A nanobody against a NIPSNAP domain-containing protein

A glutamate on one of the target's helices meets five binder residues at once. It lies near an aspartate, at a site that also takes in hydrophobic side chains from helices and strands. The target is a NIPSNAP domain-containing protein from Acidimicrobiia, and the binder is a nanobody, numbered sequentially along its chain. Every structure here is modelled, and every verdict on binding is a prediction from those models rather than a measurement.

Target sequence: MVRMVRKAQVDSSDVARVRAWIERYTGYMAAADPEQVTVTSWMEAYGSYGQVYWMIDAPSLAVLDEFLERLPAEEGYREILKAGSELFVSGQTSDLLLKEV

Starting nanobody: EVQLVESGGGVVQPGGSLRLSCAASGFLSEYTILYWYRQAAGIERELIARIQNDDDIYYVDSVKGRFTISRDNSENTMYLQMNSLRAEDTGLYYCAKGYLGFFGEPSFLIWGQGTLVTVSS

This is the structural model for those sequences.
């Protein structure tokens, strides 16, 4: 089991717009390979305000690789990211790859 | 598993040429960024070339005009044509694959095992 954690910092006071975008992005990814890949989104309850985490879970690195290679090739994915670009702080994003122990 | 396998390294005289290959075991989309790094003894790995597509290519100044990076997505393969080789080009050459981050920036990399290039007179 592998997990990719994608982190981003919100850069907008428009809470409704930010939430709607997070739901749209999370839903798009979750629908891509629902048989093998699980996608959920989270915010810190007591930590830094506006930190959003996506947990992308796959049974293997091979499944995750195909998932990560496919999405940027889809216009729908790229349009969602472009629409969200102003809602998050540039340079305060990161990806982390974890394996189950 | 996802694997990158370099080949084409060897011993060559100064002024000579070599062509390195990097074969990927998985699918390579047109949005995948591919890299060549090199590592001389006692030095950190250095990025020497990067390619996403024919219009998005980078070379470090020390190899510009001598090395040519290319990719063939139908063969899941990247190449490095190395001409006018110098003694300072000696080192272990790695290919790497990067996924796209949130803003389209390079994310984490996966690495090949390396192929040795020795330029000696």

That glutamate is target Glu69, and the aspartate is target Asp65. The nanobody approaches mainly with its CDR1 and CDR3 loops. Residues belong to the nanobody unless marked as the target's, and each step starts from the working design, the best so far.

Step 1. What do p.Ser29Asn and p.Lys97His do to affinity? They are predicted to reduce it sharply. Ser29 in CDR1 hydrogen-bonds to target Glu69, while Lys97 in CDR3 forms salt bridges with target Asp65 and Glu69. A shorter, mostly neutral histidine probably cannot replace those bridges, though the variant cannot be placed reliably.

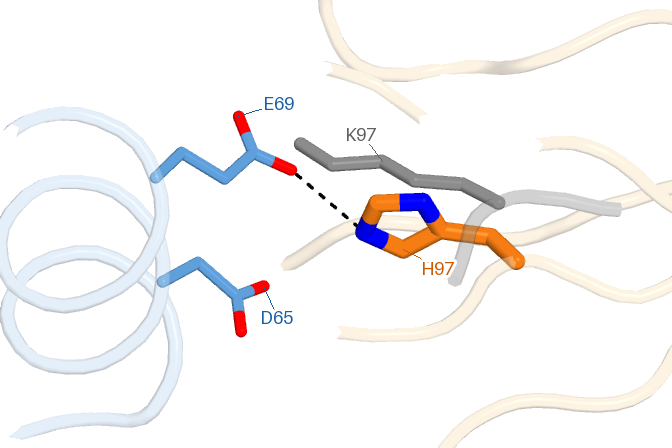
Here is p.Lys97His, old side chain gray and new orange, with target Asp65 and Glu69 in blue. Throughout, dashed lines are the polar contacts of just the one model drawn; the description keeps to bonds found in a majority of the models.

Step 2. What should we expect from p.Ser29Lys and p.Leu100Trp? Probably diminished binding. Leu100 in CDR3 rests against target Pro72, and its backbone hydrogen-bonds to target Arg6. Tryptophan may crowd that spot, or lysine may lose the serine's bond, but there is no trustworthy model to decide.

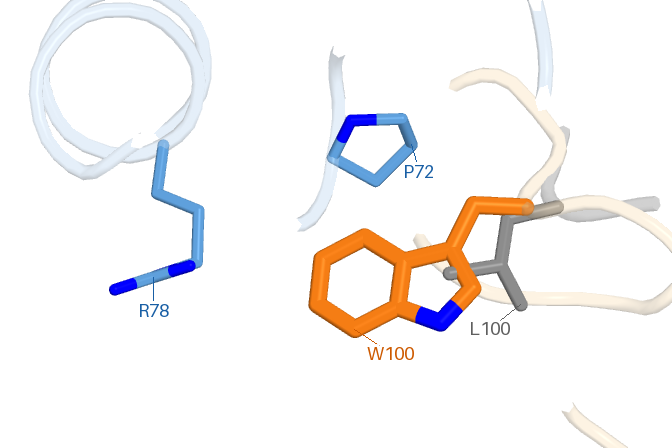
The substitution p.Leu100Trp appears with target Pro72 and Arg78.

Step 3. Can you say what p.Asp54Glu and p.Asp56Ser do to binding? They leave predicted binding about the same. Neither CDR2 position holds a lasting contact with the target before or after, and we stay with the starting design.

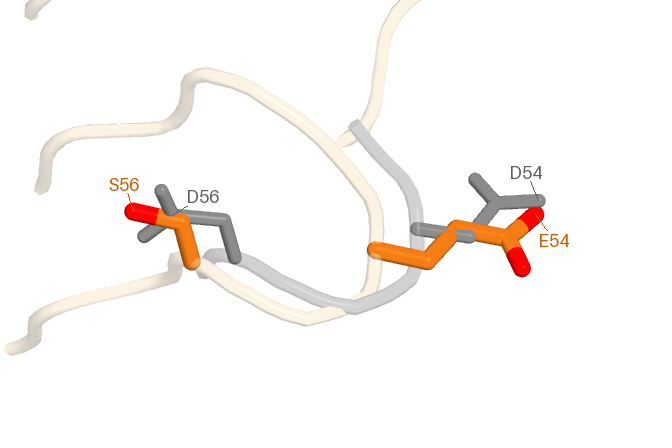
The substitutions p.Asp54Glu and p.Asp56Ser have no target residue near enough to draw.

Step 4. A basic question: what do p.Glu105Gln and p.Leu109Lys, both in CDR3, do to affinity? They raise predicted affinity, and both enter the working design. Glu105's hydrogen bond to target Thr93 gives way to a glancing contact, and position 109 stays off the target. Elsewhere, Phe103 gains packing against target Trp21, Leu81 and Gly84, while hydrogen bonds to target Arg6 and Arg78 disappear. Better burial of that ring may outweigh the losses, but neither substitution can take sole credit.

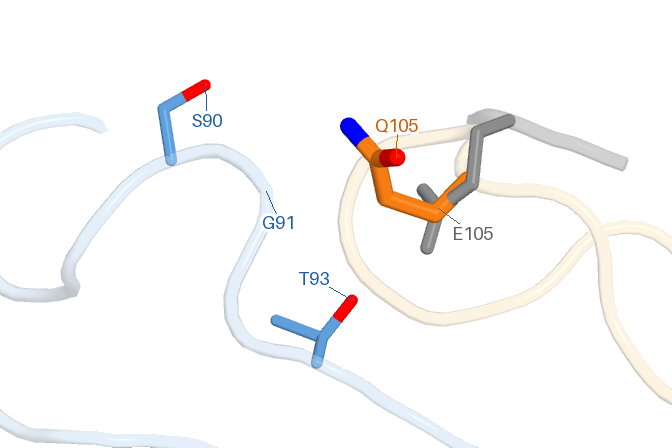
Target Ser90, Gly91 and Thr93 accompany p.Glu105Gln.

Step 5. What is the expected outcome of p.Tyr31Leu and p.Phe108Trp? Probably much diminished binding. Tyr31 in CDR1 lies against target Pro72 and Ala73, and Phe108 in CDR3 against target Met4, Leu68 and Leu97. Leucine lacks the flat ring and tryptophan may be too bulky, but no dependable complex emerges to test either idea.

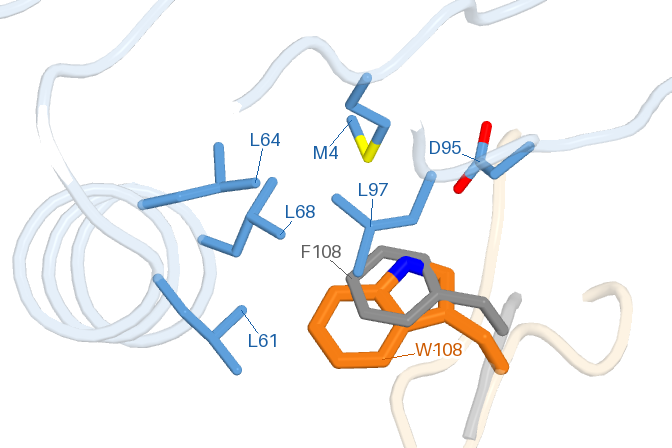
We see p.Phe108Trp among target residues including Met4, Leu68 and Leu97.

Step 6. How do p.Ser29Gly and p.Lys97Gln affect binding? They severely impair predicted binding, leaving the nanobody's position uncertain. Glycine removes a hydroxyl beside target Glu69, and glutamine, although able to hydrogen-bond, offers the acidic pair no positive charge.

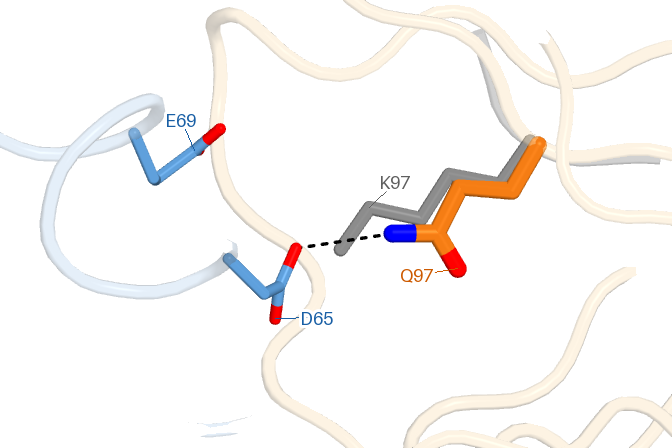
The view shows p.Lys97Gln with target Asp65 and Glu69.

Step 7. What do p.Ser29Gly and p.Thr32Ser do to affinity? They leave it roughly alone in the prediction, and are not adopted. Gly29 bonds to target Glu69 through its backbone, and Ser32 in CDR1 keeps threonine's hydrogen bond to the same residue. This tolerance suggests that losing Lys97 is the main trouble in step 6.

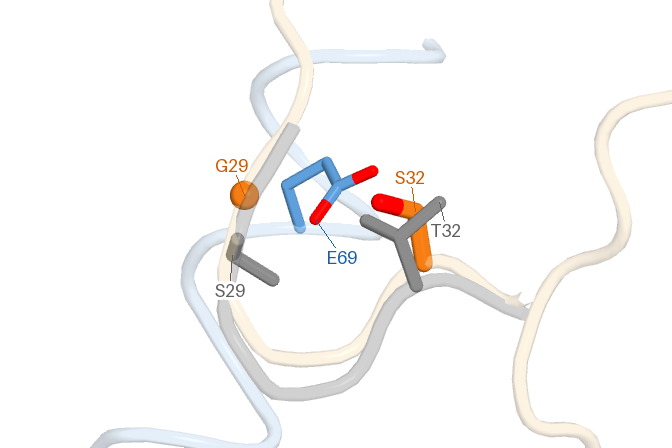
Both p.Ser29Gly and p.Thr32Ser are drawn with target Glu69.

Step 8. What would you expect of p.Lys97Trp? Probably far weaker binding. A bulky neutral ring replaces the charge that bridges target Asp65 and Glu69, and the model finds no convincing arrangement. Made alone, this substitution ties the loss to position 97.

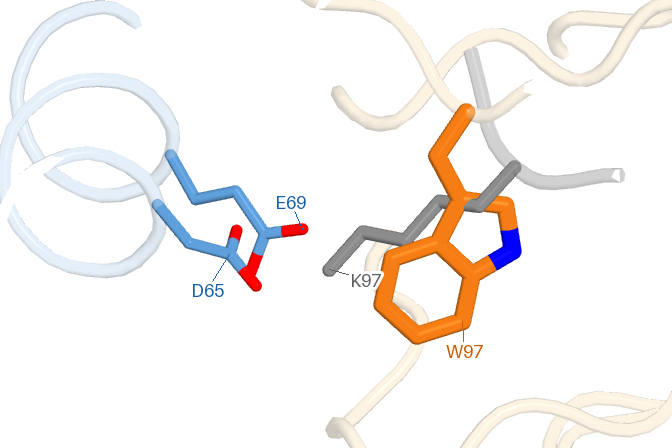
Target Asp65 and Glu69 appear beside p.Lys97Trp.

Step 9. Can you explain what p.Phe108Val does to binding? It impairs modelled binding. Valine keeps target Leu97 and picks up target Asp95 and Leu96, but loses target Met4 and Leu68. It seems too short to span the hydrophobic patch from strand to helix.

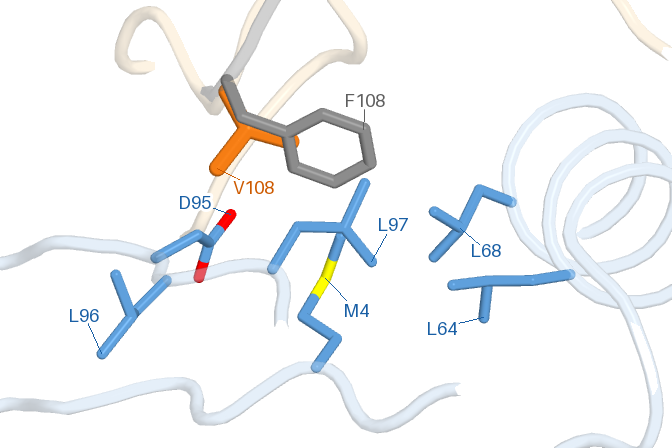
Here p.Phe108Val is shown with target Met4, Leu64, Leu68, Asp95, Leu96 and Leu97.

Step 10. Simply put, what does p.Tyr31Phe do to affinity? Predicted affinity hardly moves, and tyrosine stays. Either ring lies against target Pro72 and Ala73, so the hydroxyl appears dispensable in the working design.

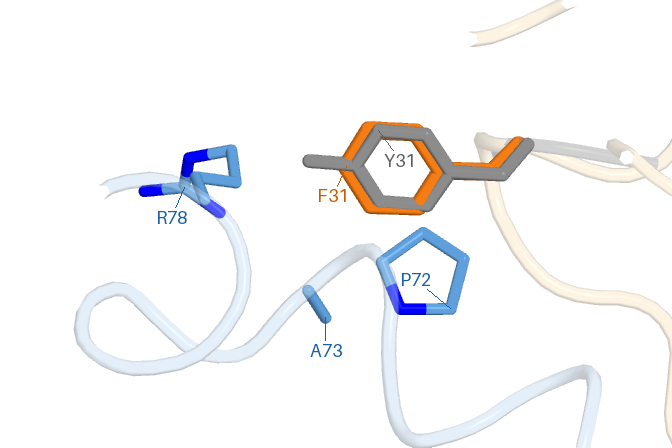
The close-up shows p.Tyr31Phe with target Pro72, Ala73 and Arg78.

Step 11. What outcome is expected for p.Lys97Ser? Probably greatly diminished binding, with no reliable bound structure. Serine is small and polar, yet fares badly as tryptophan does, which points to lost charge and reach toward target Asp65 and Glu69 rather than crowding alone.

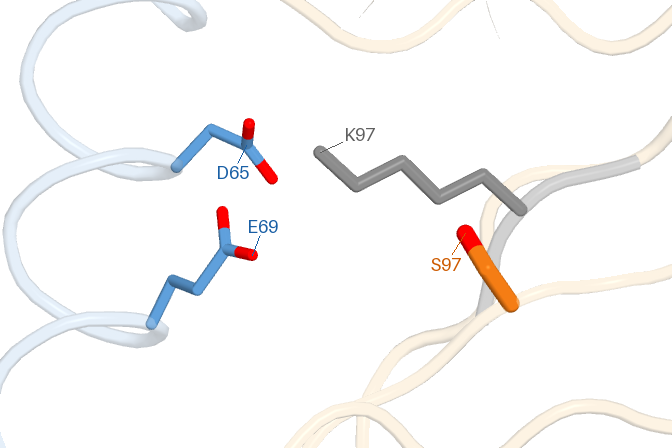
We see p.Lys97Ser alongside target Asp65 and Glu69.

Step 12. How does binding respond to p.Phe27Asn and p.Thr32Ser? It is predicted to improve, and both join the working design. Phe27 in CDR1 lies against target Glu66 and Glu69, with a backbone hydrogen bond to target Asp65, whereas Asn27 only grazes this surface. Ser32 preserves the bond to target Glu69. A small polar residue may suit these acidic surroundings better than a greasy ring, though neither substitution is tested alone.

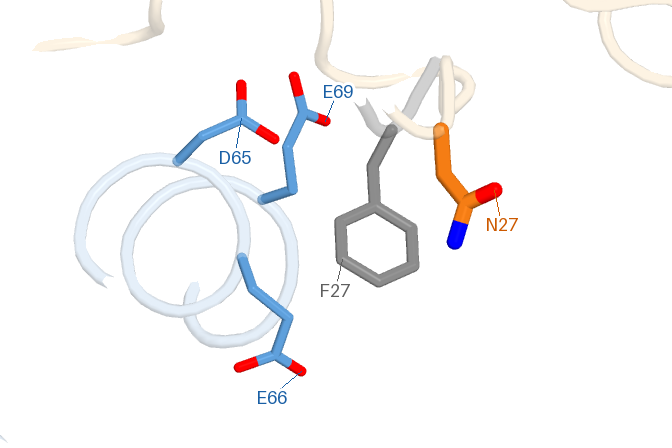
Target Asp65, Glu66 and Glu69 are drawn with p.Phe27Asn.

Step 13. What does p.Gly98Ser do to affinity? It raises computed affinity, and we carry it forward. Neither residue makes a lasting target contact, but nearby Tyr99 gains packing against target Glu69 and Phe102 against target Leu81, while Leu100 leaves target Pro72. The benefit looks indirect, perhaps because serine restrains CDR3 more than flexible glycine does.

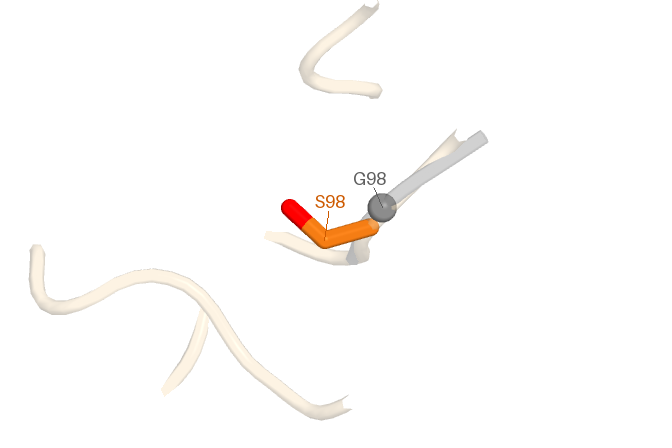
The substitution p.Gly98Ser is shown with no target residue in range.

Step 14. What should we expect from p.Asn27Val and p.Tyr99His? Probably diminished binding. Val27 remains peripheral, and His99 keeps tyrosine's hydrogen bond to target Asp65 and its packing against target Asp65, Leu68 and Glu69. Phe102 loses touch with target Phe88, but contacts at the substituted positions do not explain the decline.

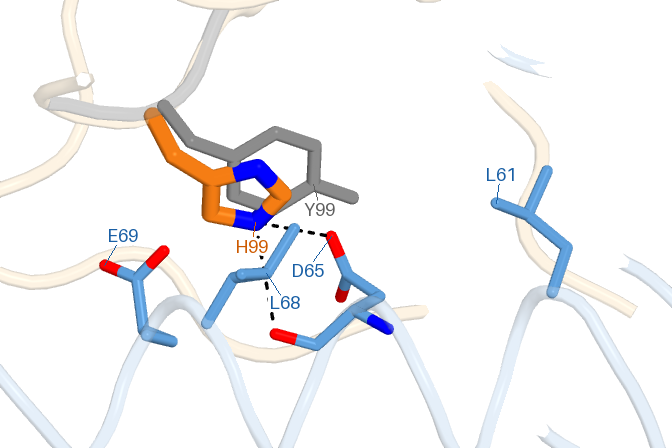
Here is p.Tyr99His with target Leu61, Asp65, Leu68 and Glu69.

Step 15. Can you say what p.Tyr99Lys and p.Gly101Glu do to binding? They are predicted to impair it badly, and the complex is too uncertain to read. Lysine removes the ring that covers target Leu68. Gly101 skims target Arg6 and Asp95, so glutamate there may be crowded or repelled by the aspartate.

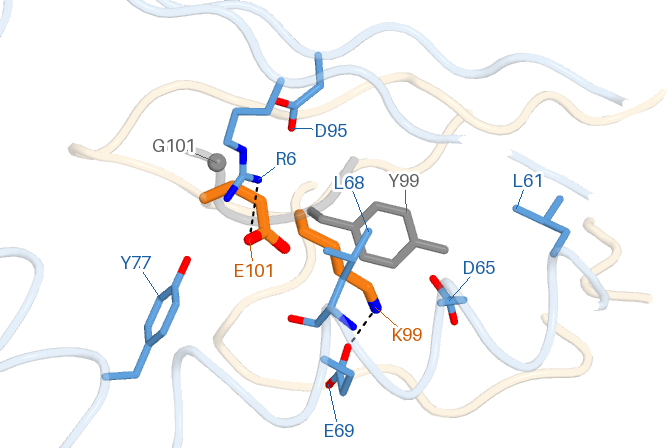
Both p.Tyr99Lys and p.Gly101Glu appear with target residues including Arg6, Asp65, Leu68 and Asp95.

Step 16. What do p.Asn27Arg and p.Lys97Asp do to affinity? They reduce predicted affinity steeply, with no credible placement on the target. Aspartate would face target Asp65 and Glu69 with a like charge, and an arginine at peripheral position 27 apparently cannot compensate.

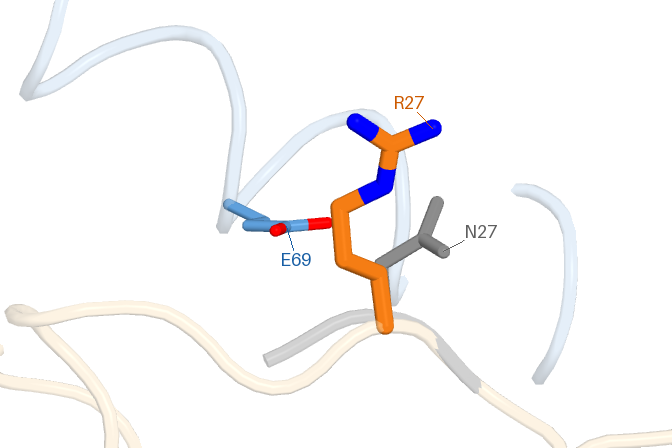
The view shows p.Asn27Arg with target Glu69.

Step 17. What is the expected outcome of p.Ser29Gly and p.Gly101Ser? Probably much weaker binding. Ser101 gains hydrogen bonds to target Arg6 and Asp95, but Gly29 now scarcely reaches target Glu69, and Phe103 loses target Trp21. Since Gly29 is tolerated in step 7, suspicion falls on position 101, where the loop may need glycine's compactness or flexibility. Extra hydrogen bonds need not mean a better fit.

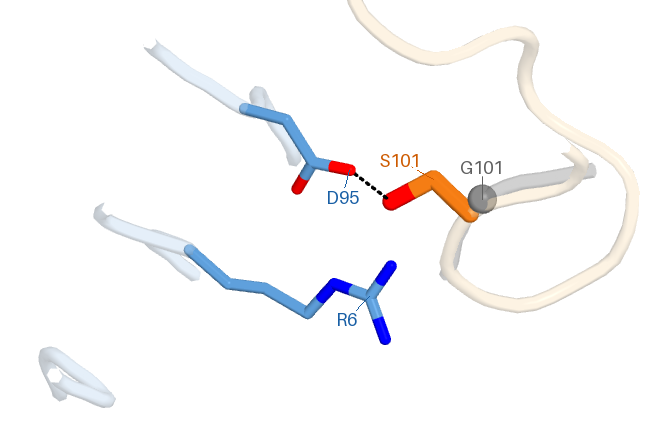
Target Arg6 and Asp95 accompany p.Gly101Ser.

Step 18. How do p.Gly26Arg and p.Ser107Val affect binding? They greatly impair modelled binding. In CDR3, valine still touches target Asp95 but lacks serine's hydrogen bond to it. In CDR1, Arg26 reaches target Ala62, while framework Val2 loses target Leu61 and Ala62. Phe103 also loses target Trp21. The missing bond and the displaced packing could each contribute.

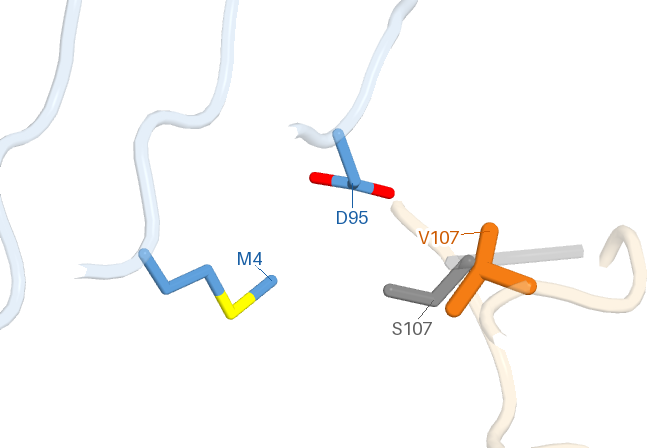
We see p.Ser107Val with target Met4 and Asp95.

The best design overall is the working design from step 13, carrying p.Phe27Asn, p.Thr32Ser, p.Gly98Ser, p.Glu105Gln and p.Leu109Lys. It is predicted to bind far better than the start, with a confidently modelled interface.

Final nanobody: EVQLVESGGGVVQPGGSLRLSCAASGNLSEYSILYWYRQAAGIERELIARIQNDDDIYYVDSVKGRFTISRDNSENTMYLQMNSLRAEDTGLYYCAKSYLGFFGQPSFKIWGQGTLVTVSS

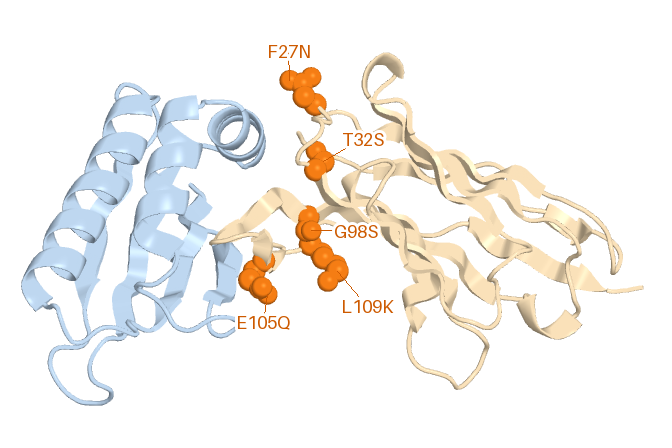
The whole final complex shows the target in pale blue, the binder in pale orange and the substituted side chains as orange spheres.

What, then, does this target want? The predictions favor a long, positive side chain at position 97, where lysine bridges target Asp65 and Glu69, supported by hydrogen-bond donors at 29 and 32 and by Tyr99. They favor a ring at 31, and phenylalanine at 108 against target Met4, Leu64, Leu68 and Leu97. Phe102 and Phe103 cover the patch around target Trp21, Leu81 and Phe88, although no step tests them. Paired substitutions suggest, less firmly, keeping Gly101 and the Ser107 hydroxyl facing target Asp95.

The predictions disfavor removing or reversing the charge at 97 and shrinking the side chain at 108. The predicted gains come from polar residues around the main contacts, including serine at 98, with the central side chains left in place.